Side-chain swaps in a nanobody designed against a molybdopterin synthase sulfur carrier subunit

The target was the sulfur carrier subunit of molybdopterin synthase from Alphaproteobacteria, a protein of molybdenum cofactor biosynthesis. Its site combined strand residues with neighbouring loops and the C-terminal tail. All structures and binding outcomes described here were computed, not measured.

Target sequence: MIRVEVNMHGNLRRFLPDGVGSIQLDLPDGTTVINVIDSLSAEHEVWLASIGDMVVPLSAEVKDGAELNFFPYLEGG

Starting nanobody: QVQLVESGGGSVQAGGSLRLSCAASGYISSNTLIAWFRQAPGKGDERVAVIAPSVDRTNYADSVKGRFTISQDNAKNTVYLQMNSLKPEDTALYYCASGDVGAPDREFENWGQGTQVTVSS

Backbone model:
Amino acid sequence: MIRVEVNMHGNLRRFLPDGVGSIQLDLPDGTTVINVIDSLSAEHEVWLASIGDMVVPLSAEVKDGAELNFFPYLEGG
Amino acid sequence: QVQLVESGGGSVQAGGSLRLSCAASGYISSNTLIAWFRQAPGKGDERVAVIAPSVDRTNYADSVKGRFTISQDNAKNTVYLQMNSLKPEDTALYYCASGDVGAPDREFENWGQGTQVTVSS
């Protein structure tokens, strides 16, 4: 099991309980960024993801203690 | 700092196409964003397309979706805007800018001088 922080930016906060900006998750080893997005029912809503200060592909593996940030598609949707 | 130079603007009849280029030099990081903006006379700036070069992901304004395509050539550090099915309302000064994904209220700080696109009916 890994423990990760997920920060939802902008209108993505609607996918977290109570509309909070962040949540802590306990996830299986080998979980990828896209797996996390899907578990939050935010598929098709996340444009970019970062781990810490580094933008990563959605296929990237998430490690224990990671700080994930999810960003929405920009205005016009 | 990133330095940006636009080219490819011009005049075209409605329904036509143009391809703009944005040559980037200087430091590009994994969280750098490159965007095309436009400013029509009497209007504010509109962000029309954005690319995250490190992951090759894009985003479009609804007003251009399906007609414009932002892309990149990694070997040339160049970002393109392919503009198809052009309309008179697409007439504007087009410019590219760079920003950082982590700075939303200051997303784009490095700006080119712009290239004029004029679409006549």
């Amino acid at each position: 099991m890994i423990r990760v922080e997920v920060n939802m930016h902008g209108n993505l906060r609607r996918f977290l309980p109570d509309g909070v900006g962040s949540i802590q998750l306990d996830l299986p080893d080998g979980t990828t960024v896209i797996n996390v997005i899907d578990s939050l029912s935010a598929e098709h809503e996340v444009w970019l993801a970062s781990i810490g200060d580094m933008v990563v592909p959605l296929s990237a593996e998430v490690k224990d203690g990671a700080e994930l940030n999810f960003f929405p598609y920009l205005e016009g949707g | 700092q990133v330095q940006l130079v636009e080219s490819g603007g011009g005049s075209v009849q409605a329904g036509g196409s143009l391809r703009l280029s944005c040559a980037a030099s200087g430091y590009i990081s994994s969280n750098t964003l490159i965007a095309w903006f436009r400013q029509a006379p009497g209007k504010g700036d509109e962000r029309v397309a954005v690319i995250a070069p490190s992951v090759d992901r894009t985003n479009y304004a609804d007003s251009v979706k399906g007609r414009f395509t932002i892309s990149q050539d990694n070997a040339k550090n160049t970002v393109y805007l392919q503009m198809n099915s052009l309309k008179p309302e697409d007439t504007a000064l087009y410019y590219c800018a760079s920003g950082d994904v982590g700075a939303p209220d200051r997303e784009f700080e490095n700006w080119g001088q712009g290239t004029q696109v004029t679409v006549s009916s």

Residues were numbered sequentially along each chain, not by an antibody scheme. The site included the target's Trp47, Leu48 and Phe71 in strands, and its Asp53, Val55 to Leu58, and Tyr73 to Gly77 in loops. Every swap was made in the binder, and each mutant was built from and compared with the best design so far, the incumbent.

(1) With asparagine 59 to serine, valine 101 to proline and phenylalanine 108 to tyrosine, the binder gained predicted affinity. In CDR2, Ser59 still lay against target Trp47 and Tyr73, and hydrogen-bonded to the backbone of target Leu74, where asparagine had only packed. In CDR3, Pro101 kept target Leu48 and Phe71 but released target Val55, while position 108 had no steady contact before or after. No single swap could be credited, and all three were carried forward.

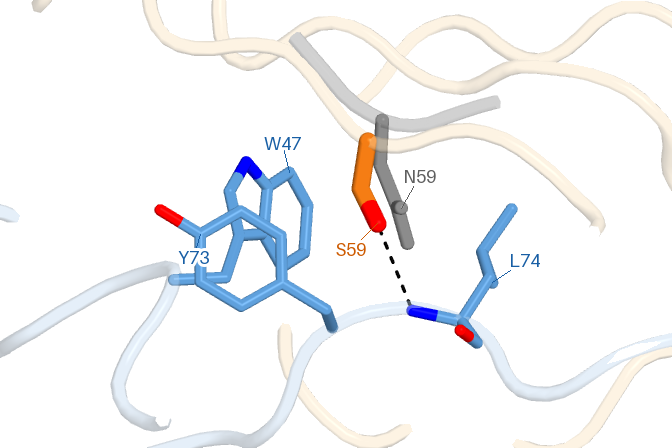
Asparagine 59 to serine beside target Trp47, Tyr73 and Leu74, with the old side chain gray, the new one orange and target residues blue. In every panel, a dashed line is a polar contact in that particular model; the text goes by what most predictions agree on, which may be fewer bonds.

(2) The consequence of threonine 32 to lysine was strengthened binding in the model. Neither residue at this CDR1 position touched the target consistently, so the contacts did not explain the gain. Lys32 joined the incumbent.

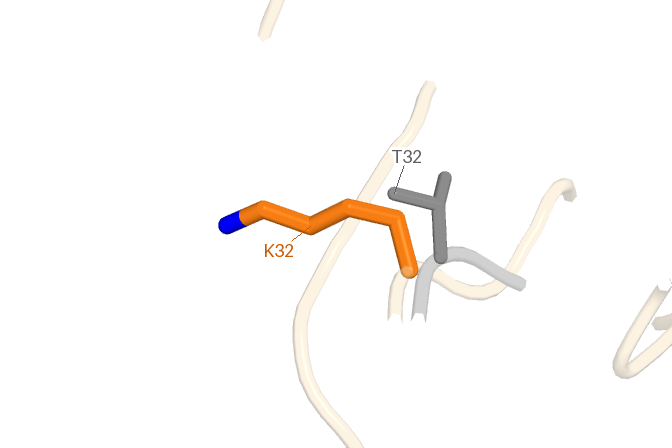
Threonine 32 to lysine, with no target residue close enough to be drawn.

(3) A mutant combining serine 29 to aspartate, lysine 32 to threonine and proline 101 to isoleucine was predicted to bind worse. Ile101 added target Val55 to proline's two partners, while the CDR1 positions stayed out of steady contact. Undoing the favourable Lys32 may have contributed, but the effects could not be separated.

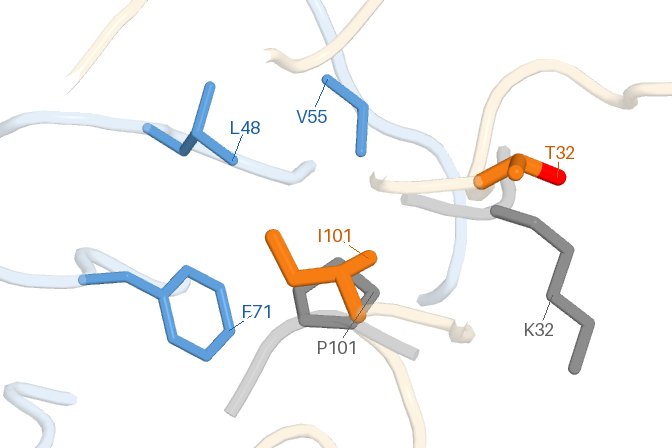
Proline 101 to isoleucine and lysine 32 to threonine, with target Leu48, Val55 and Phe71.

(4) In modelled binding, the serine 59 to asparagine reversion underperformed the incumbent. Asparagine retained the hydrogen bond to the target Leu74 backbone but lacked the packing on that residue that serine showed in this comparison. The bond alone therefore did not account for serine's advantage; its smaller side chain may have fitted better beside target Trp47 and Tyr73.

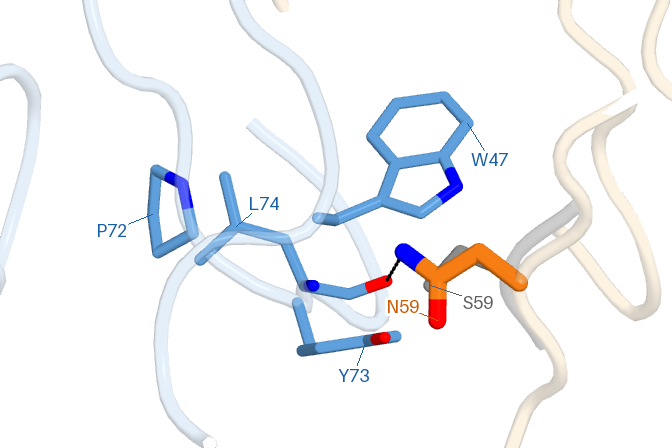
Serine 59 to asparagine, with target Trp47, Pro72, Tyr73 and Leu74.

(5) The serine 59 to leucine mutant lost predicted affinity. Leucine lay against target Trp47, Tyr73 and Leu74, but its hydrocarbon side chain could not reproduce serine's hydrogen bond, and binder Val50 lost contact with target Leu74. Together with the asparagine result, this suggested that position 59 suited a residue both small and polar.

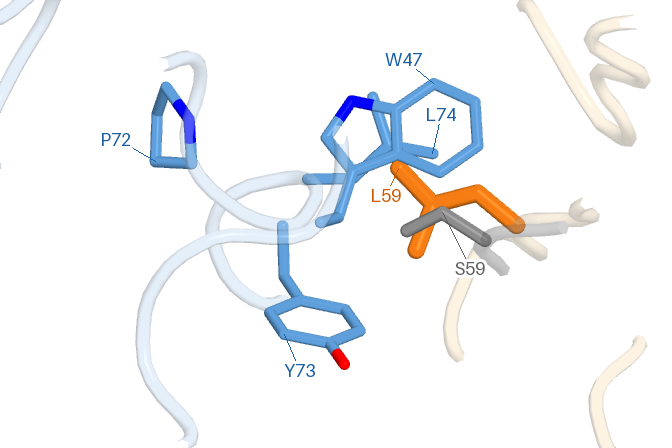
Serine 59 to leucine, with target Trp47, Pro72, Tyr73 and Leu74.

(6) Swapping leucine 33 to phenylalanine greatly weakened computed binding. This CDR1 leucine had rested on target Trp47, and with phenylalanine the binder could not be placed reliably. The rigid ring may have been too large for the space beside the tryptophan.

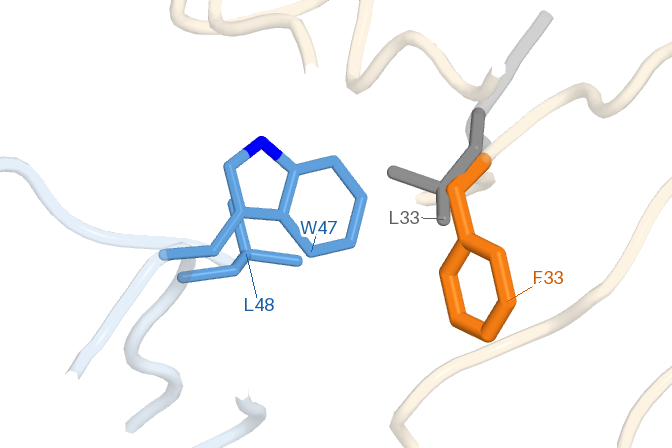
Leucine 33 to phenylalanine, with target Trp47 and Leu48.

(7) The leucine 33 to glycine mutant was expected to bind far worse. Removing the side chain abolished its contact with target Trp47, and binder Pro101 also left target Phe71, although binder Arg57 reached target Leu58. Position 33 apparently needed some nonpolar bulk to cover the tryptophan, though less than phenylalanine supplied.

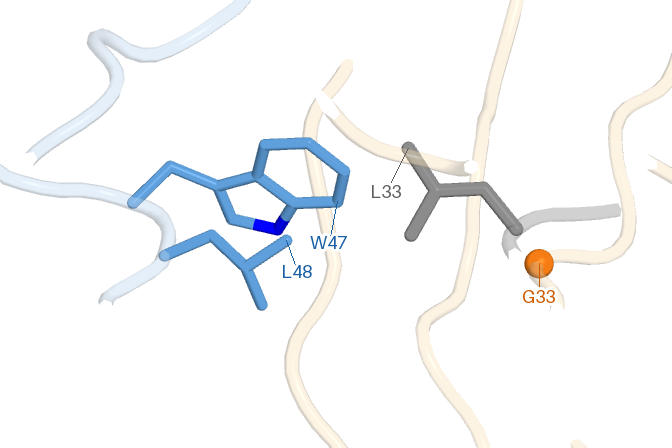
Leucine 33 to glycine, with target Trp47 and Leu48.

(8) Predicted binding of the arginine 57 to glycine mutant fell far below the incumbent's. From CDR2, arginine had packed against target Trp47 and hydrogen-bonded both to its backbone and to target Tyr73. Glycine only grazed the tryptophan. The loss probably reflected arginine's double role, with a long aliphatic stem for packing and a guanidinium tip for donating hydrogen bonds.

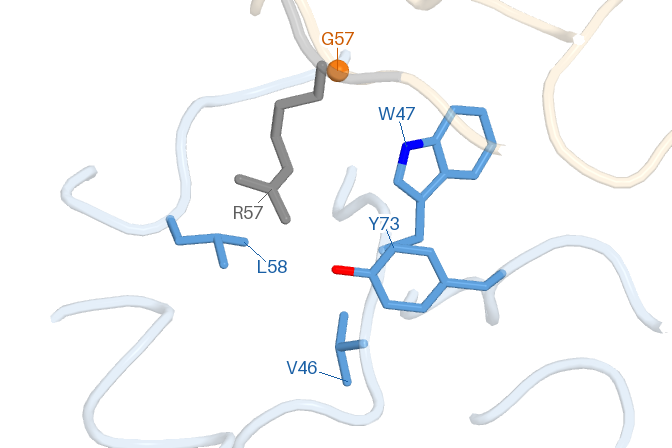
Arginine 57 to glycine, with target Val46, Trp47, Leu58 and Tyr73.

(9) With valine 50 to threonine, the binder lost affinity in the prediction. This CDR2 valine had bridged target Trp47 and Leu74; threonine kept only the tryptophan, while binder Leu33 picked up target Leu48. The two side chains are similar in shape, so the likely cost was a hydroxyl replacing a methyl between hydrophobic partners.

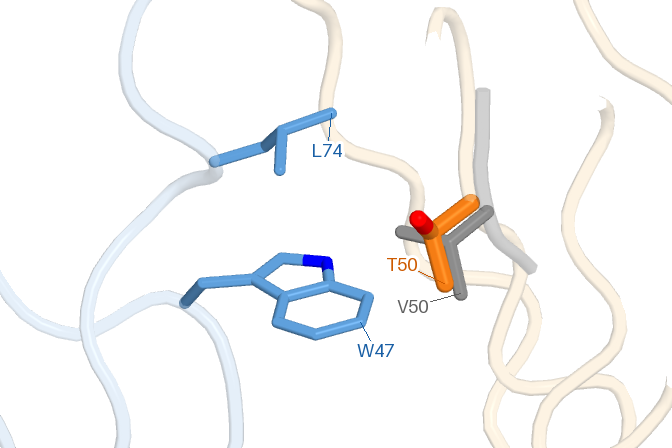
Valine 50 to threonine, with target Trp47 and Leu74.

(10) Together, valine 50 to tryptophan, valine 55 to isoleucine and proline 101 to methionine sharply weakened modelled binding. Binder Val55 in CDR2 had covered target Val55, Val56 and Pro57, and the other two positions had also packed on hydrophobic residues. The mutant yielded no dependable bound structure. Enlarging three contact residues may have overfilled the interface, but none could be singled out.

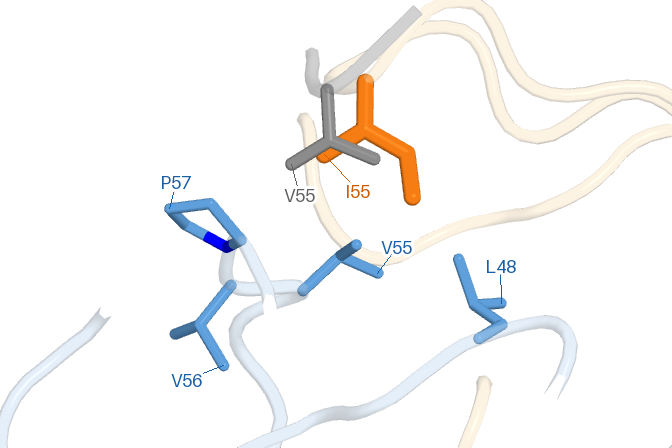
Valine 55 to isoleucine in the binder, with target Leu48, Val55, Val56 and Pro57.

(11) The leucine 33 to valine mutant was predicted to bind better. Valine preserved the contact with target Trp47, although binder Asn31 lost its packing on target Met54 and a hydrogen bond to the target Val55 backbone. No new contact explained the gain, but a compact branched side chain plausibly covered the ring without crowding it, consistent with the glycine and phenylalanine results. Val33 was carried forward.

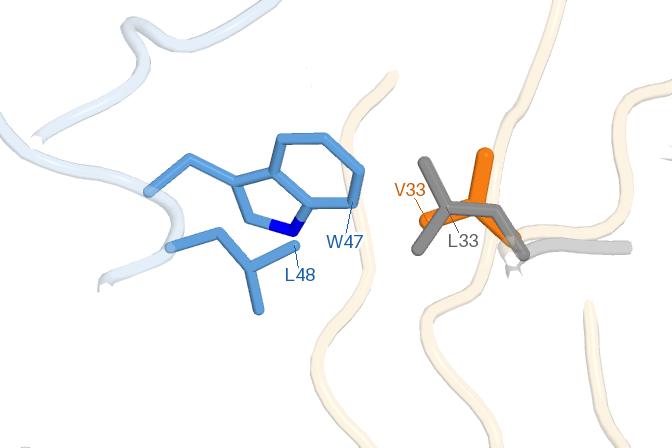
Leucine 33 to valine, with target Trp47 and Leu48.

(12) The proline 101 to valine reversion trailed the incumbent in computed binding. Both residues touched target Leu48 and Phe71, but binder Val33 lost target Trp47 in the mutant. Proline restricts the backbone, and may have held CDR3 in a shape that helped neighbouring residues settle onto the target.

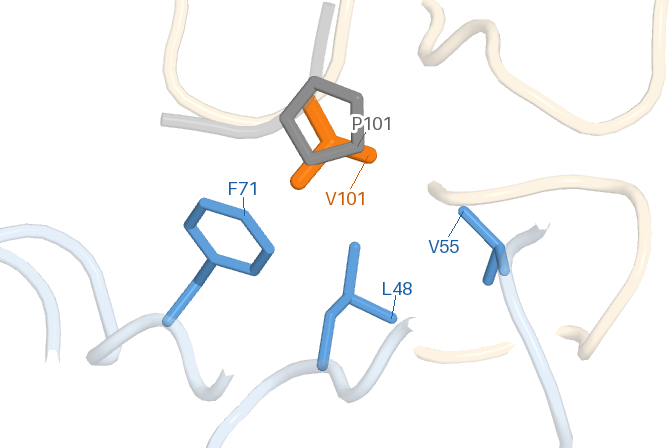
Proline 101 to valine, with target Leu48, Val55 and Phe71.

(13) The proline 101 to methionine mutant lost much of its predicted affinity. Methionine kept target Leu48 and Phe71 and added target Ser50 and Val55, while binder Asn31 regained its hydrogen bond to the target Val55 backbone. The extra contacts did not help, perhaps because a long, flexible side chain gave up proline's compactness and rigidity.

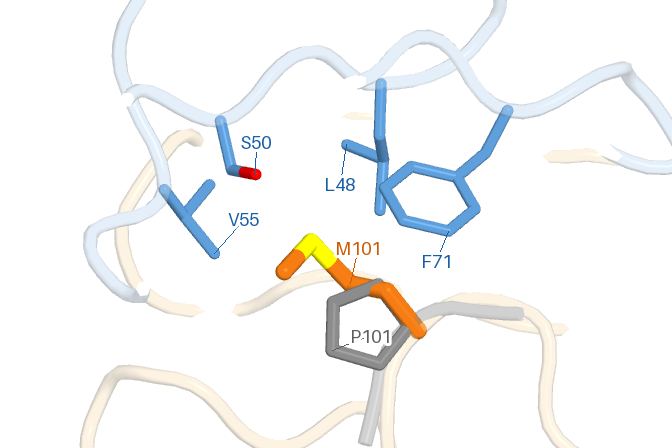
Proline 101 to methionine, with target Leu48, Ser50, Val55 and Phe71.

(14) The consequence of glycine 102 to tyrosine was much weaker predicted binding. Glycine in CDR3 had only brushed target Phe71, whereas tyrosine packed against it, so the contacts did not explain the loss. The loop may have needed glycine's small size or its access to unusual backbone angles.

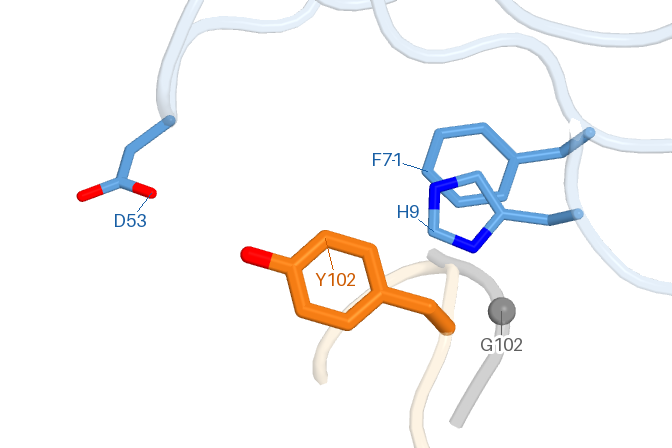
Glycine 102 to tyrosine, with target His9, Asp53 and Phe71.

(15) A mutant carrying serine 54 to glycine, proline 101 to alanine and glycine 102 to proline bound far worse in the model. In CDR2, position 54 lost its marginal touch on target Val55. Ala101 left target Phe71 and only skimmed target Leu48, Asp53 and Val55, while Pro102 met target Ser50 and Phe71. Binder Pro104 also reached that phenylalanine, and binder Val33 lost target Trp47. This suggested a repositioned CDR3, although the responsible swap was not isolated.

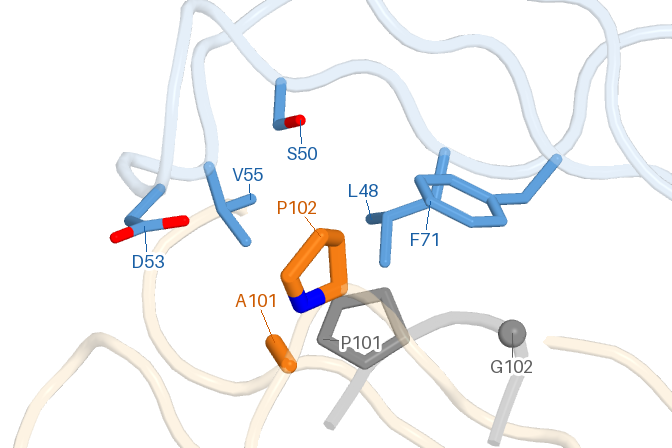
Proline 101 to alanine and glycine 102 to proline, with target Leu48, Ser50, Asp53, Val55 and Phe71.

(16) The alanine 52 to valine mutant fell well short of the incumbent in predicted binding. This CDR2 alanine had sat against target Leu48, and valine gave no credible placement of the binder. The space probably admitted one methyl group but not a branched side chain.

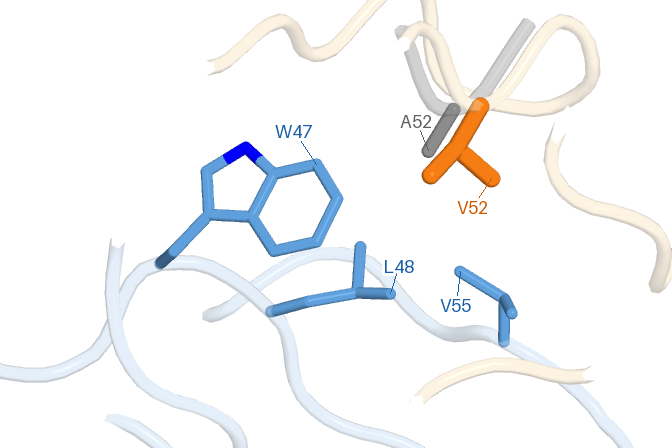
Alanine 52 to valine, with target Trp47, Leu48 and Val55.

(17) The serine 54 to alanine mutant kept about the same predicted affinity. Alanine turned a glancing contact with target Val55 into packing, and binder Asn31 recovered its contacts with target Met54 and the target Val55 backbone. The serine hydroxyl seemed dispensable, but without a clear gain the incumbent retained Ser54.

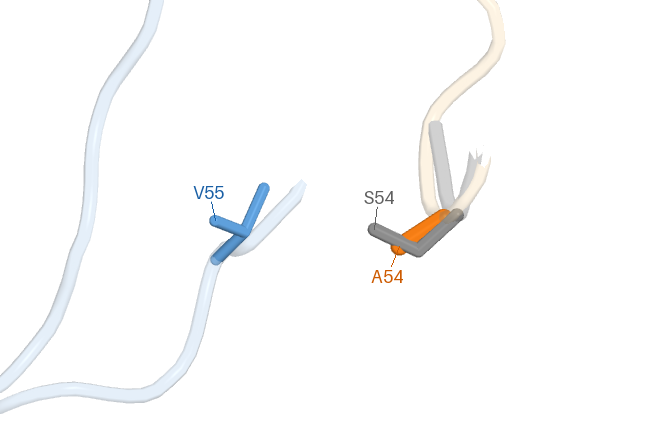
Serine 54 to alanine, with target Val55.

(18) Combining isoleucine 51 to tryptophan, threonine 58 to valine and serine 59 to aspartate greatly weakened computed binding. Among these CDR2 positions, 51 still scarcely touched target Trp47, and 58 kept its main-chain hydrogen bond to that residue. Asp59 retained serine's contacts and also packed on target Leu74. The contacts offered no explanation; added bulk at 51 or a partly buried charge at 59 were possible causes.

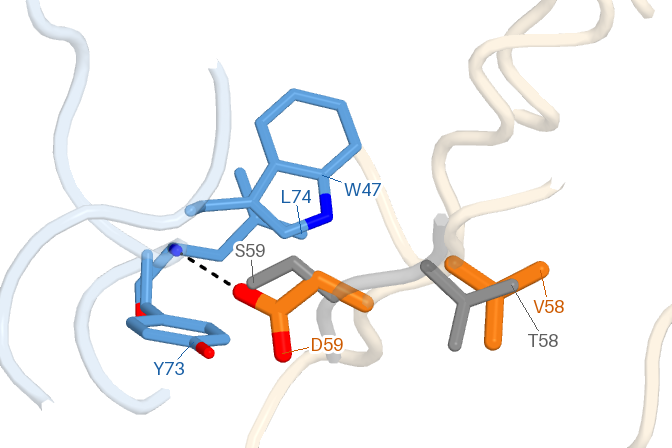
Serine 59 to aspartate and threonine 58 to valine, with target Trp47, Tyr73 and Leu74.

The best design was mutant 11, which differed from the start by Lys32, Val33, Ser59, Pro101 and Tyr108. It was predicted to bind far better than the starting nanobody, and its interface was modelled with moderate confidence.

Final nanobody: QVQLVESGGGSVQAGGSLRLSCAASGYISSNKVIAWFRQAPGKGDERVAVIAPSVDRTSYADSVKGRFTISQDNAKNTVYLQMNSLKPEDTALYYCASGDPGAPDREYENWGQGTQVTVSS

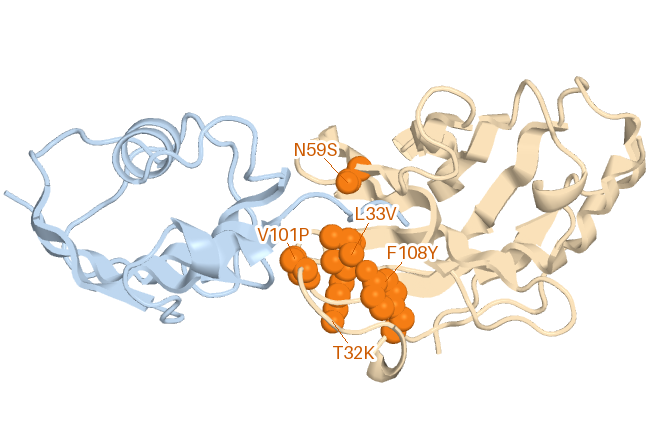
The whole final complex, with the target pale blue, the binder pale orange and the side chains that differ from the start as orange spheres.

The predictions favoured a close fit around target Trp47. On the binder, this meant compact nonpolar valines at 33 and 50, a small polar serine at 59 near the target Leu74 backbone, and Arg57 to combine packing with hydrogen bonds to the target's Trp47 backbone and Tyr73. Target Leu48 and Phe71 were best met by a small Ala52 and a rigid Pro101, followed by Gly102. Lys32 was favoured for reasons the contacts did not reveal, and position 54 accepted serine or alanine. Binder Asn31, Arg47, Val55, Thr58 and Asp62 also made contacts, but none was varied alone.

The predictions disfavoured phenylalanine at 33, larger residues at 52, 59, 101 or 102, a polar group at 50, and removal of the side chain at 33 or 57. Additional contacts were an unreliable guide, and modelled binding was best where modestly sized side chains matched the target's hydrophobic surface while preserving the hydrogen bonds around it.